Side-chain replacements in a minibinder against Capnocytophaga sigma-70

The starting design is a 68-residue, three-helix minibinder with no reliably predicted position on its target, RNA polymerase subunit sigma-70 from Capnocytophaga. All structures and outcomes here are computed predictions, and none is an experimental measurement.

Target, possibly a single domain: MSDLLAERIAEAKNGKQRAFSWLLDEFWIDVYNFQLKRVDSEAEAEDITVQTFARAFDKISSFDEQYSFRTWLITISKNIHIDLLRRQSEPILHLDTEEKESKRIADESPTIEDSLIMEQQFDYLLKCIKQLKDPYRTAIQLRYLQEKSYKEIAEEMSSTMSNVKITLLRAKKILAEILKRNR

Starting binder: MRARALMRILADILEPEVDRRPEDSGGRRRAERIARLLRRFIPFGDPKVMRYVIQFALYSLQSYLRRR

Predicted structure:
Amino acid sequence: MSDLLAERIAEAKNGKQRAFSWLLDEFWIDVYNFQLKRVDSEAEAEDITVQTFARAFDKISSFDEQYSFRTWLITISKNIHIDLLRRQSEPILHLDTEEKESKRIADESPTIEDSLIMEQQFDYLLKCIKQLKDPYRTAIQLRYLQEKSYKEIAEEMSSTMSNVKITLLRAKKILAEILKRNR
Amino acid sequence: MRARALMRILADILEPEVDRRPEDSGGRRRAERIARLLRRFIPFGDPKVMRYVIQFALYSLQSYLRRR
Repeated sequence: MSDLLAERIAEAKNGKQRAFSWLLDEFWIDVYNFQLKRVDSEAEAEDITVQTFARAFDKISSFDEQYSFRTWLITISKNIHIDLLRRQSEPILHLDTEEKESKRIADESPTIEDSLIMEQQFDYLLKCIKQLKDPYRTAIQLRYLQEKSYKEIAEEMSSTMSNVKITLLRAKKILAEILKRNR
Repeated sequence: MRARALMRILADILEPEVDRRPEDSGGRRRAERIARLLRRFIPFGDPKVMRYVIQFALYSLQSYLRRR
């Protein structure tokens, strides 16, 4: 295991977000290509790959560094694929097991800590949106926070749908720059 | 509802239109991949997966913009 890889794993065990992203970038293609050879579609391979990294990062504190991290990810991905096949092919036996797994899945919903992280990320986004000037701030708020259609936004802003699309395109570019400047 | 709004706006920001420059675009390709996944998980995503995908989306956006 390279010194850089070992450092990133140690950082990931301590919750460092940069390390999670580095590990995802480094190993995504290995897991994706492995699953793409096993499943019927790119969409399914992507699903398994994302779930693999989510499970791996949730369990990274238990990873034993004397073993291969790549092999550990592949093993997790195999288990996720097997779980999907079992859910698809055993509906009658799943009646009792599915009830327990549904309760386990519900019991394994995001923790209080996970909910706090999500709220902090949402509050951060709100803060960034408030840095936009009109008409960009209003368009973003109507589109994404109030979930209005382009037609409804055009009516509310006394504008055209074409102008709303242009305004939203520009607003998203400005918002991306604001997000870059903050953490 | 808050998670959904967050996922929608991040997906739209991470999926820029037609700029497909291949070599210096590694972070952009990851961002596009994450944007597609955000859109697929919006209605029925696993809450644990949504947390990590949103975290990766935010980091990918900041990391991609910082490399400029």

Each round modifies the parent sequence, meaning the best design so far. Round 1 makes R36K+P47G+L61M in binder helices 2 and 3, whose contacts are unknown. Predicted binding is about the same, and the binder still cannot be placed with confidence. The starting design remains the parent.

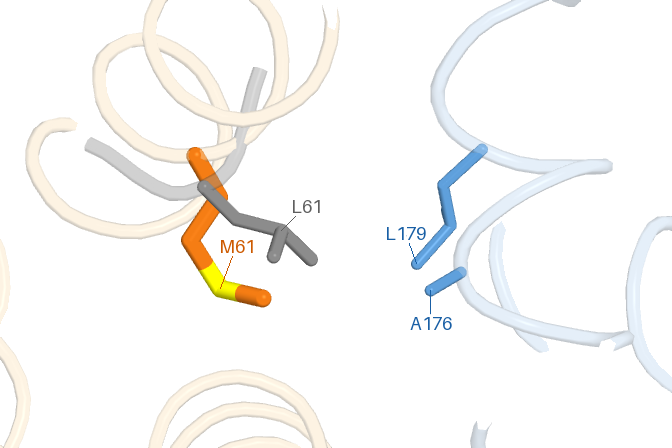
L61M is shown with target Ala176 and Leu179, with the old side chain in gray, the new one in orange and target residues in blue. Dashes in these pictures mark polar contacts in a single prediction; the text counts only contacts that most of the models share.

Round 2 makes Y52F+L58F+Y59M in helix 3, again without known contacts. The set is predicted to boost binding and is kept. A defined pose emerges, with Phe52 nestled among target Phe20, Leu24, Val50, Phe53, Ala54 and Phe57. Phe58 meets target Gln121 and Tyr124, and Met59 meets target Gln17 and Ser21. Removing a hydroxyl plausibly suits the nonpolar pocket around Phe52, although no replacement is tested alone.

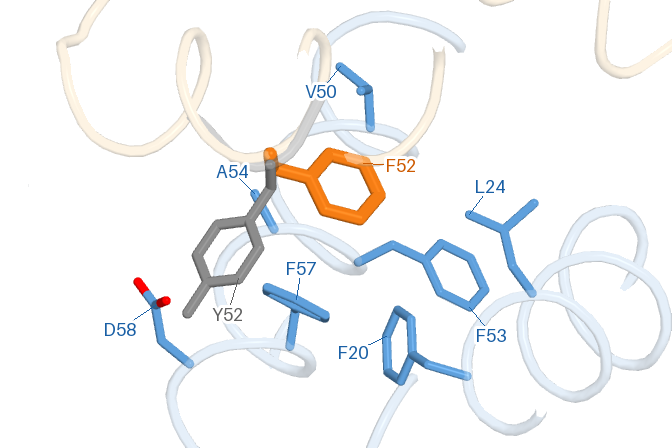
Y52F is shown among target Phe20, Leu24, Val50, Phe53, Ala54 and Phe57.

Round 3 tries K48R+M59Y+R66A. Lys48 in helix 3 grazes target Asp58 and Asp114, Met59 touches target Gln17 and Ser21, and loop residue Arg66 lies near the like-charged target Arg18. The replacements are predicted to be tolerated, without enough gain to keep. Arg48 preserves the charge near target Asp114, Tyr59 adds a hydrogen bond to the target Arg18 backbone, and Ala66 brushes target Lys180. Gains and losses elsewhere may cancel.

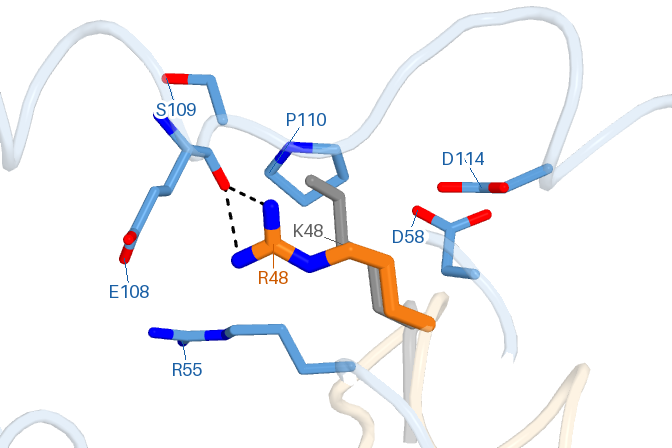
K48R is shown with target Asp58, Glu108, Pro110 and Asp114.

Round 4 tries R8Q+I13V+R66L. In helix 1, Arg8 rests on target Tyr144 near Arg143, and Ile13 contacts target Lys172, Leu175 and Ala176. Arg66 neighbors target Arg18. This combination is predicted to diminish binding and is dropped. The pose becomes uncertain, so the idea that valine underfills the Ile13 site is only a guess.

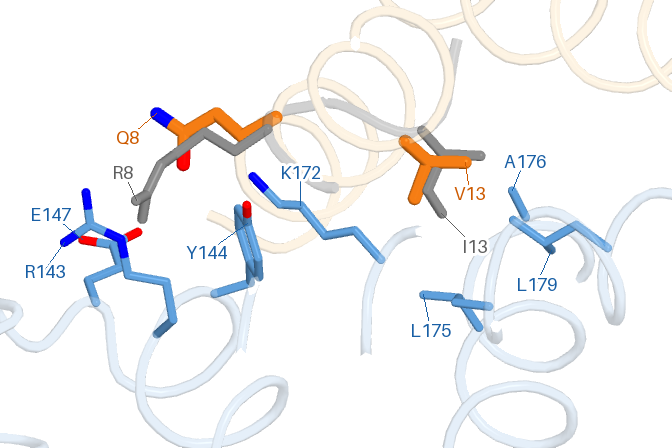
I13V and R8Q are shown with target Arg143, Tyr144, Lys172, Leu175 and Ala176.

Round 5 makes I54V+S63Y in helix 3, where Ile54 skims target Gln121 and Ser63 has no lasting partner. Predicted to be advantageous, the pair enters the parent sequence. Val54 settles against target Met118 and Gln121, and Tyr63 against target Arg18. The smaller valine may seat the helix better while the ring extends the interface.

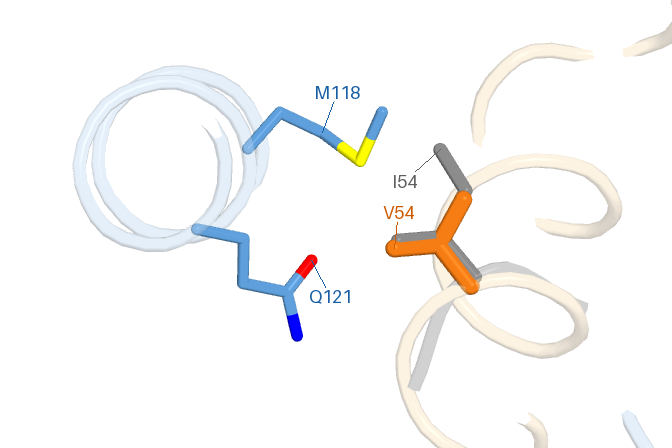
I54V is shown with target Met118 and Gln121.

Round 6 tries K48E+Y63F+R66M. Lys48 lightly contacts target Asp58, Ser109 and Asp114, Tyr63 lies on target Arg18, and Arg66 grazes target Lys180. The set is predicted to be severely damaging and is discarded. Phe63 retains its partner and Met66 rests on target Lys180. Glu48 forms a salt bridge with target Arg55 but approaches Asp58, making repulsion between acids a likely cost.

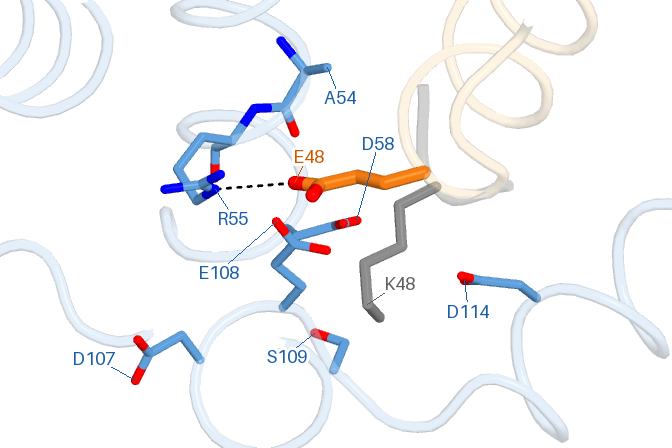
K48E is shown with target Arg55, Asp58, Ser109 and Asp114.

Round 7 tries R30K+F58W+R66A. Arg30 in helix 2 hydrogen-bonds to target Ser21 and pairs with Asp25, Phe58 contacts target Gln121 and Tyr124, and Arg66 brushes target Lys180. Predicted binding diminishes sharply, and the parent stands. No dependable pose remains. Tryptophan may be too bulky, or lysine may fail to reproduce arginine's bonding geometry.

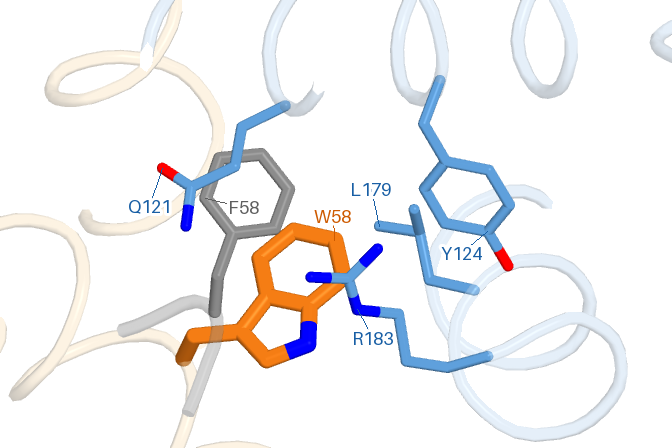
F58W is shown with target Gln121, Tyr124 and Leu179.

Round 8 tries R2T+R8F+R30K. Arg2 in helix 1 forms a salt bridge with target Glu119 and lies against Phe122. Arg8 touches target Tyr144, and Arg30 engages target Ser21 and Asp25. These replacements are predicted to be highly damaging and are dropped. The binder loses its defined placement, perhaps because two arginine salt bridges are disturbed together.

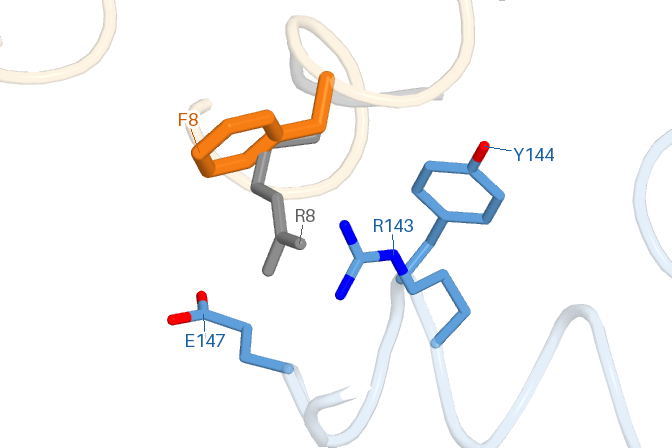
R8F is shown with target Arg143, Tyr144 and Glu147.

Round 9 makes F56W in helix 3, where Phe56 touches target Ser21. This single replacement is predicted to boost binding and is carried forward. Trp56 lies against target Leu24 and Trp28, and binder Val49 gains contact with target Val50. The larger ring probably buries enough nonpolar surface to outweigh polar contacts lost by binder Arg20 and Arg30.

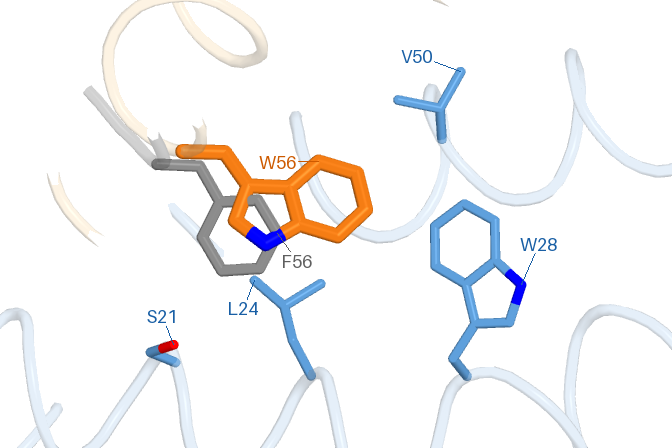
F56W is shown with target Ser21, Leu24, Trp28 and Val50.

Round 10 makes P16L+F41H. Pro16 in helix 1 has no consistent contact, and Phe41 in helix 2 just reaches target Asp47. The pair is predicted to be advantageous and is kept. Leu16 meets target Leu169 and Lys172, binder Asp12 gains a salt bridge to that lysine, and His41 stays peripheral. Leucine may both add packing and steady the helix by restoring the backbone hydrogen bond that proline cannot donate.

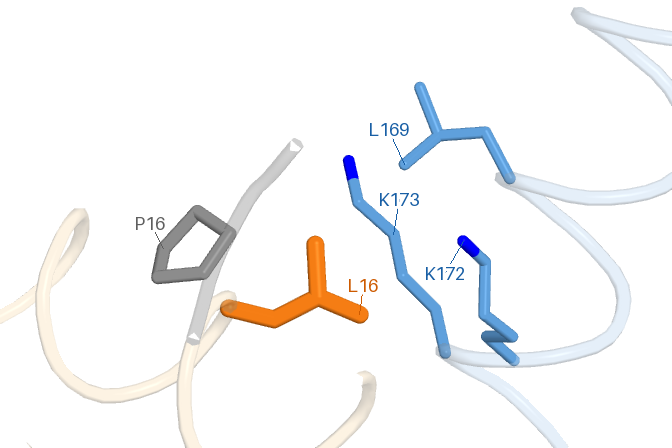
P16L is shown with target Leu169, Lys172 and Lys173.

Round 11 tries I13R+L37A+K48E. Ile13 contacts target Leu175 and Ala176, Leu37 in helix 2 contacts target Glu46 and Val50, and Lys48 now pairs with target Asp114. The set is predicted to diminish binding greatly and is rejected. With no trustworthy pose, each replacement is suspect: one puts charge on a nonpolar patch, one removes packing surface, and one reverses a paired charge.

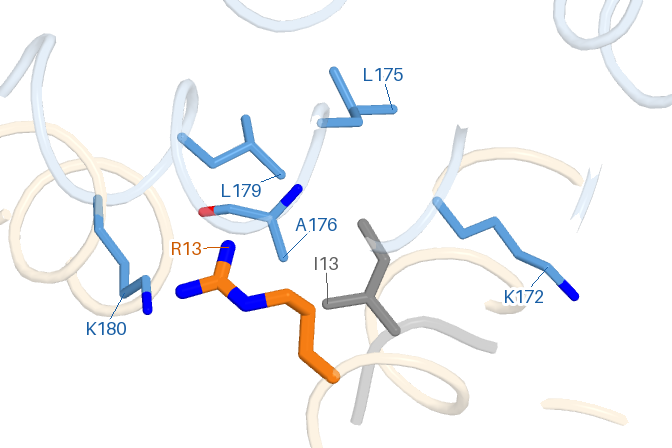
I13R, overlaid on the parent's pose, is shown with target Lys172, Leu175, Ala176 and Leu179.

Round 12 tries R8K+F58Y+L61I. Arg8 lies on target Tyr144 near Arg143, Phe58 on target Gln121 and Tyr124, and Leu61 in helix 3 skims target Leu179 and Lys180. Predicted binding hardly moves, so the parent sequence stays. Lys8 retains the tyrosine contact, Tyr58 adds a hydrogen bond to the target Gln121 backbone, and Ile61 rests on target Leu179. These similar side chains appear to do much the same jobs.

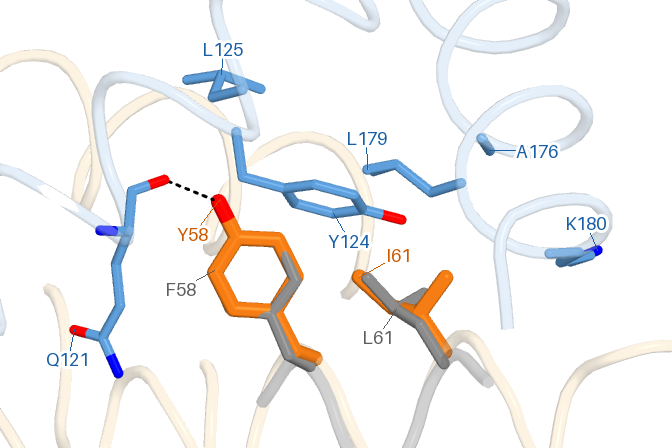
F58Y and L61I are shown with target Gln121, Tyr124, Leu179 and Lys180.

Round 13 tries R33M+R36K+R68K. In helix 2, Arg33 lies along target Trp28 and Arg36 pairs with target Glu46, while terminal Arg68 has no stable partner. The trio is predicted to be tolerated but brings no clear gain and is not kept. Met33 touches target Trp28 and Glu46, Lys36 preserves the salt bridge, and Lys68 stays free. Position 33 may need a long side chain more than a charge.

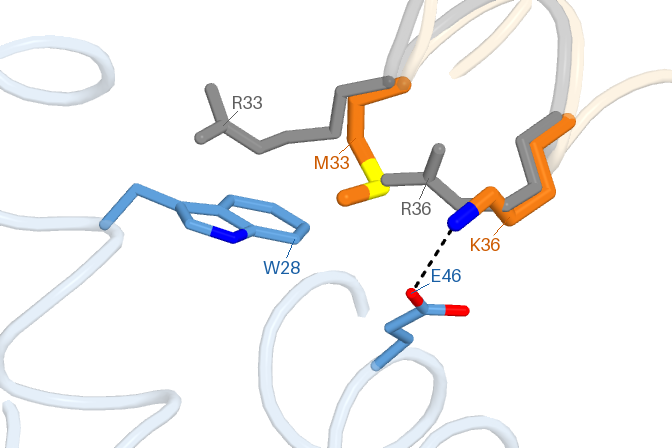
R33M and R36K are shown with target Trp28 and Glu46.

Round 14 tries R2Y+R33I+W56F. Arg2 contacts target Phe122, Arg33 target Trp28, and Trp56 target Leu24 and Trp28. The combination is predicted to be damaging and is set aside. Tyr2 shifts to target Leu145 as helix 1 rearranges its contacts, and Ile33 retains its partner. Phe56 no longer reaches target Trp28, a likely cost given round 9.

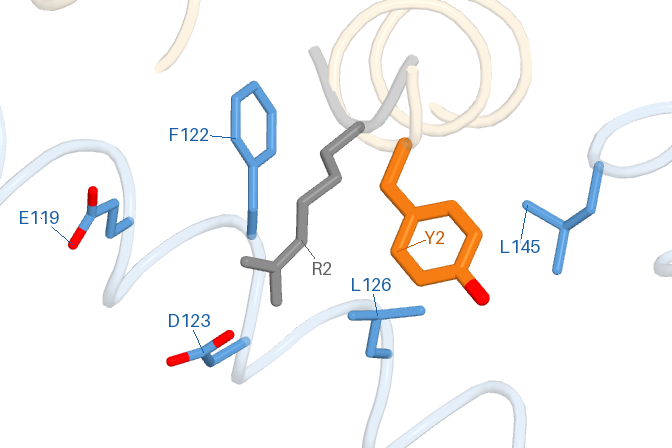
R2Y is shown with target Glu119, Phe122 and Leu145.

Round 15 makes R8L+Q55I+M59E. Arg8 sits on target Tyr144 near Arg143, while in helix 3 Gln55 touches target Ile117 and Met59 target Gln17. Together they are predicted to boost binding and join the parent sequence. Leu8 keeps the tyrosine contact, and Ile55 meets target Gln17. Glu59 hydrogen-bonds to target Gln17, Ser21 and the Arg18 backbone. Both this polar network and reduced repulsion from target Arg143 may contribute.

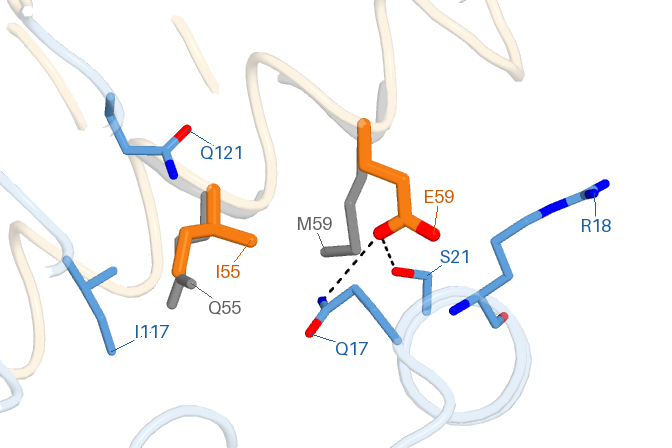
M59E and Q55I are shown with target Gln17, Arg18, Ser21 and Ile117.

Round 16 tries R2S+I9F+W56M. Arg2 engages target Glu119 and Phe122, Ile9 in helix 1 contacts target Leu125 and Tyr144, and Trp56 covers target Leu24 and Trp28. Binding is predicted to diminish steeply, and the set is dropped. Ser2 only grazes target Glu147, Met56 trades target Trp28 for Ser21, and Phe9 additionally reaches target Leu175 and Leu179. Binder Ile13 and Phe58 lose those respective leucines, suggesting that the ring displaces its neighbors.

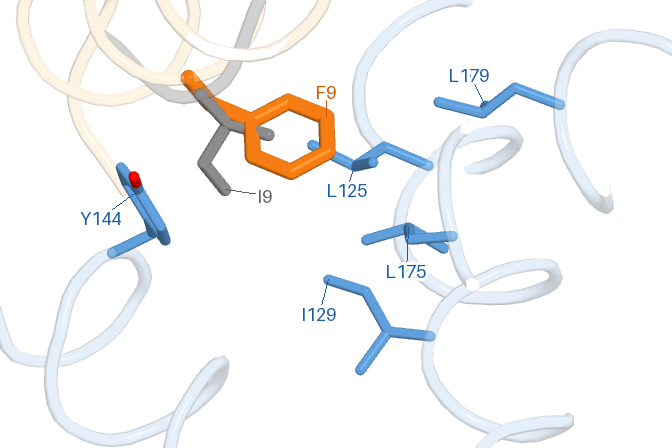
I9F is shown with target Leu125, Tyr144, Leu175 and Leu179.

Round 17 tries A5M+I9F in helix 1. Ala5 lightly touches target Phe122, Tyr144 and Leu145, and Ile9 contacts target Leu125 and Tyr144. The pair is predicted to be very damaging and is discarded. Met5 presses on alanine's former neighbors, and Phe9 again reaches target Leu175 and Leu179. However, binder Leu6 loses target Phe122 and Leu125, and binder Asp12 loses its salt bridge. The added bulk may wedge the helix out of position.

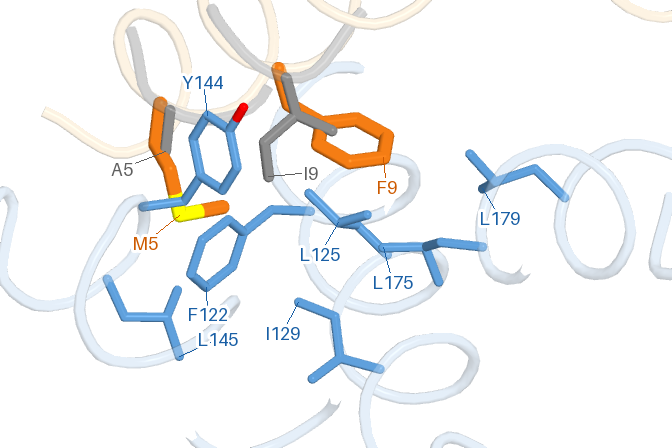
I9F and A5M are shown with target Phe122, Leu125, Tyr144, Leu145, Leu175 and Leu179.

The best design comes from round 15 and carries R8L+P16L+F41H+Y52F+I54V+Q55I+F56W+L58F+Y59E+S63Y. It has a confidently modelled interface and is predicted to bind far better than the start.

Final binder: MRARALMLILADILELEVDRRPEDSGGRRRAERIARLLRRHIPFGDPKVMRFVVIWAFESLQYYLRRR

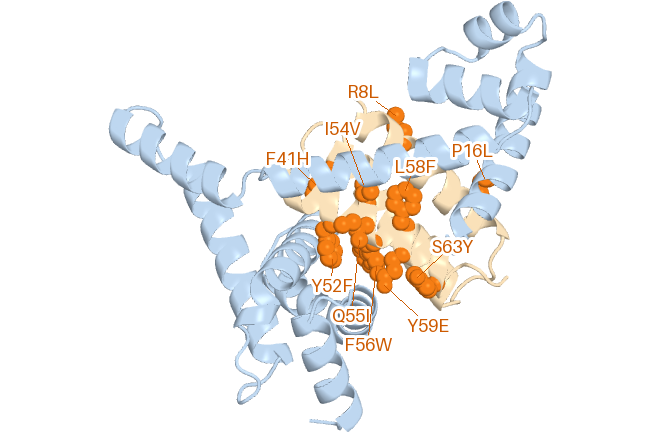
The final complex is shown with the target in pale blue, the binder in pale orange and side chains that differ from the start as orange spheres.

The predictions favor a nonpolar face on binder helix 3: Phe52 in the pocket around target Phe20 and Phe53, Trp56 against target Leu24 and Trp28, a compact Val54, and phenylalanine or tyrosine at 58. Only the benefit of Trp56 is isolated by a single replacement. At the edge, binder Ile55, Glu59 and Tyr63 suit the surface around target Gln17 and Arg18. Helix 1 does best with aliphatic side chains at Leu6, Leu8, Ile9, Ile13 and Leu16.

Around this core, the favored design pairs binder Arg2 with target Glu119, Arg30 with target Asp25, Arg36 and Arg40 with target Glu46, and Lys48 and Arg51 with target Asp114. Although the evidence comes from combined replacements, the predictions argue against an acid at binder position 48, phenylalanine at 9, tryptophan at 58, and giving up Arg2, Ile13 or Arg30. They favor added bulk where it reaches new surface without dislodging neighboring packing.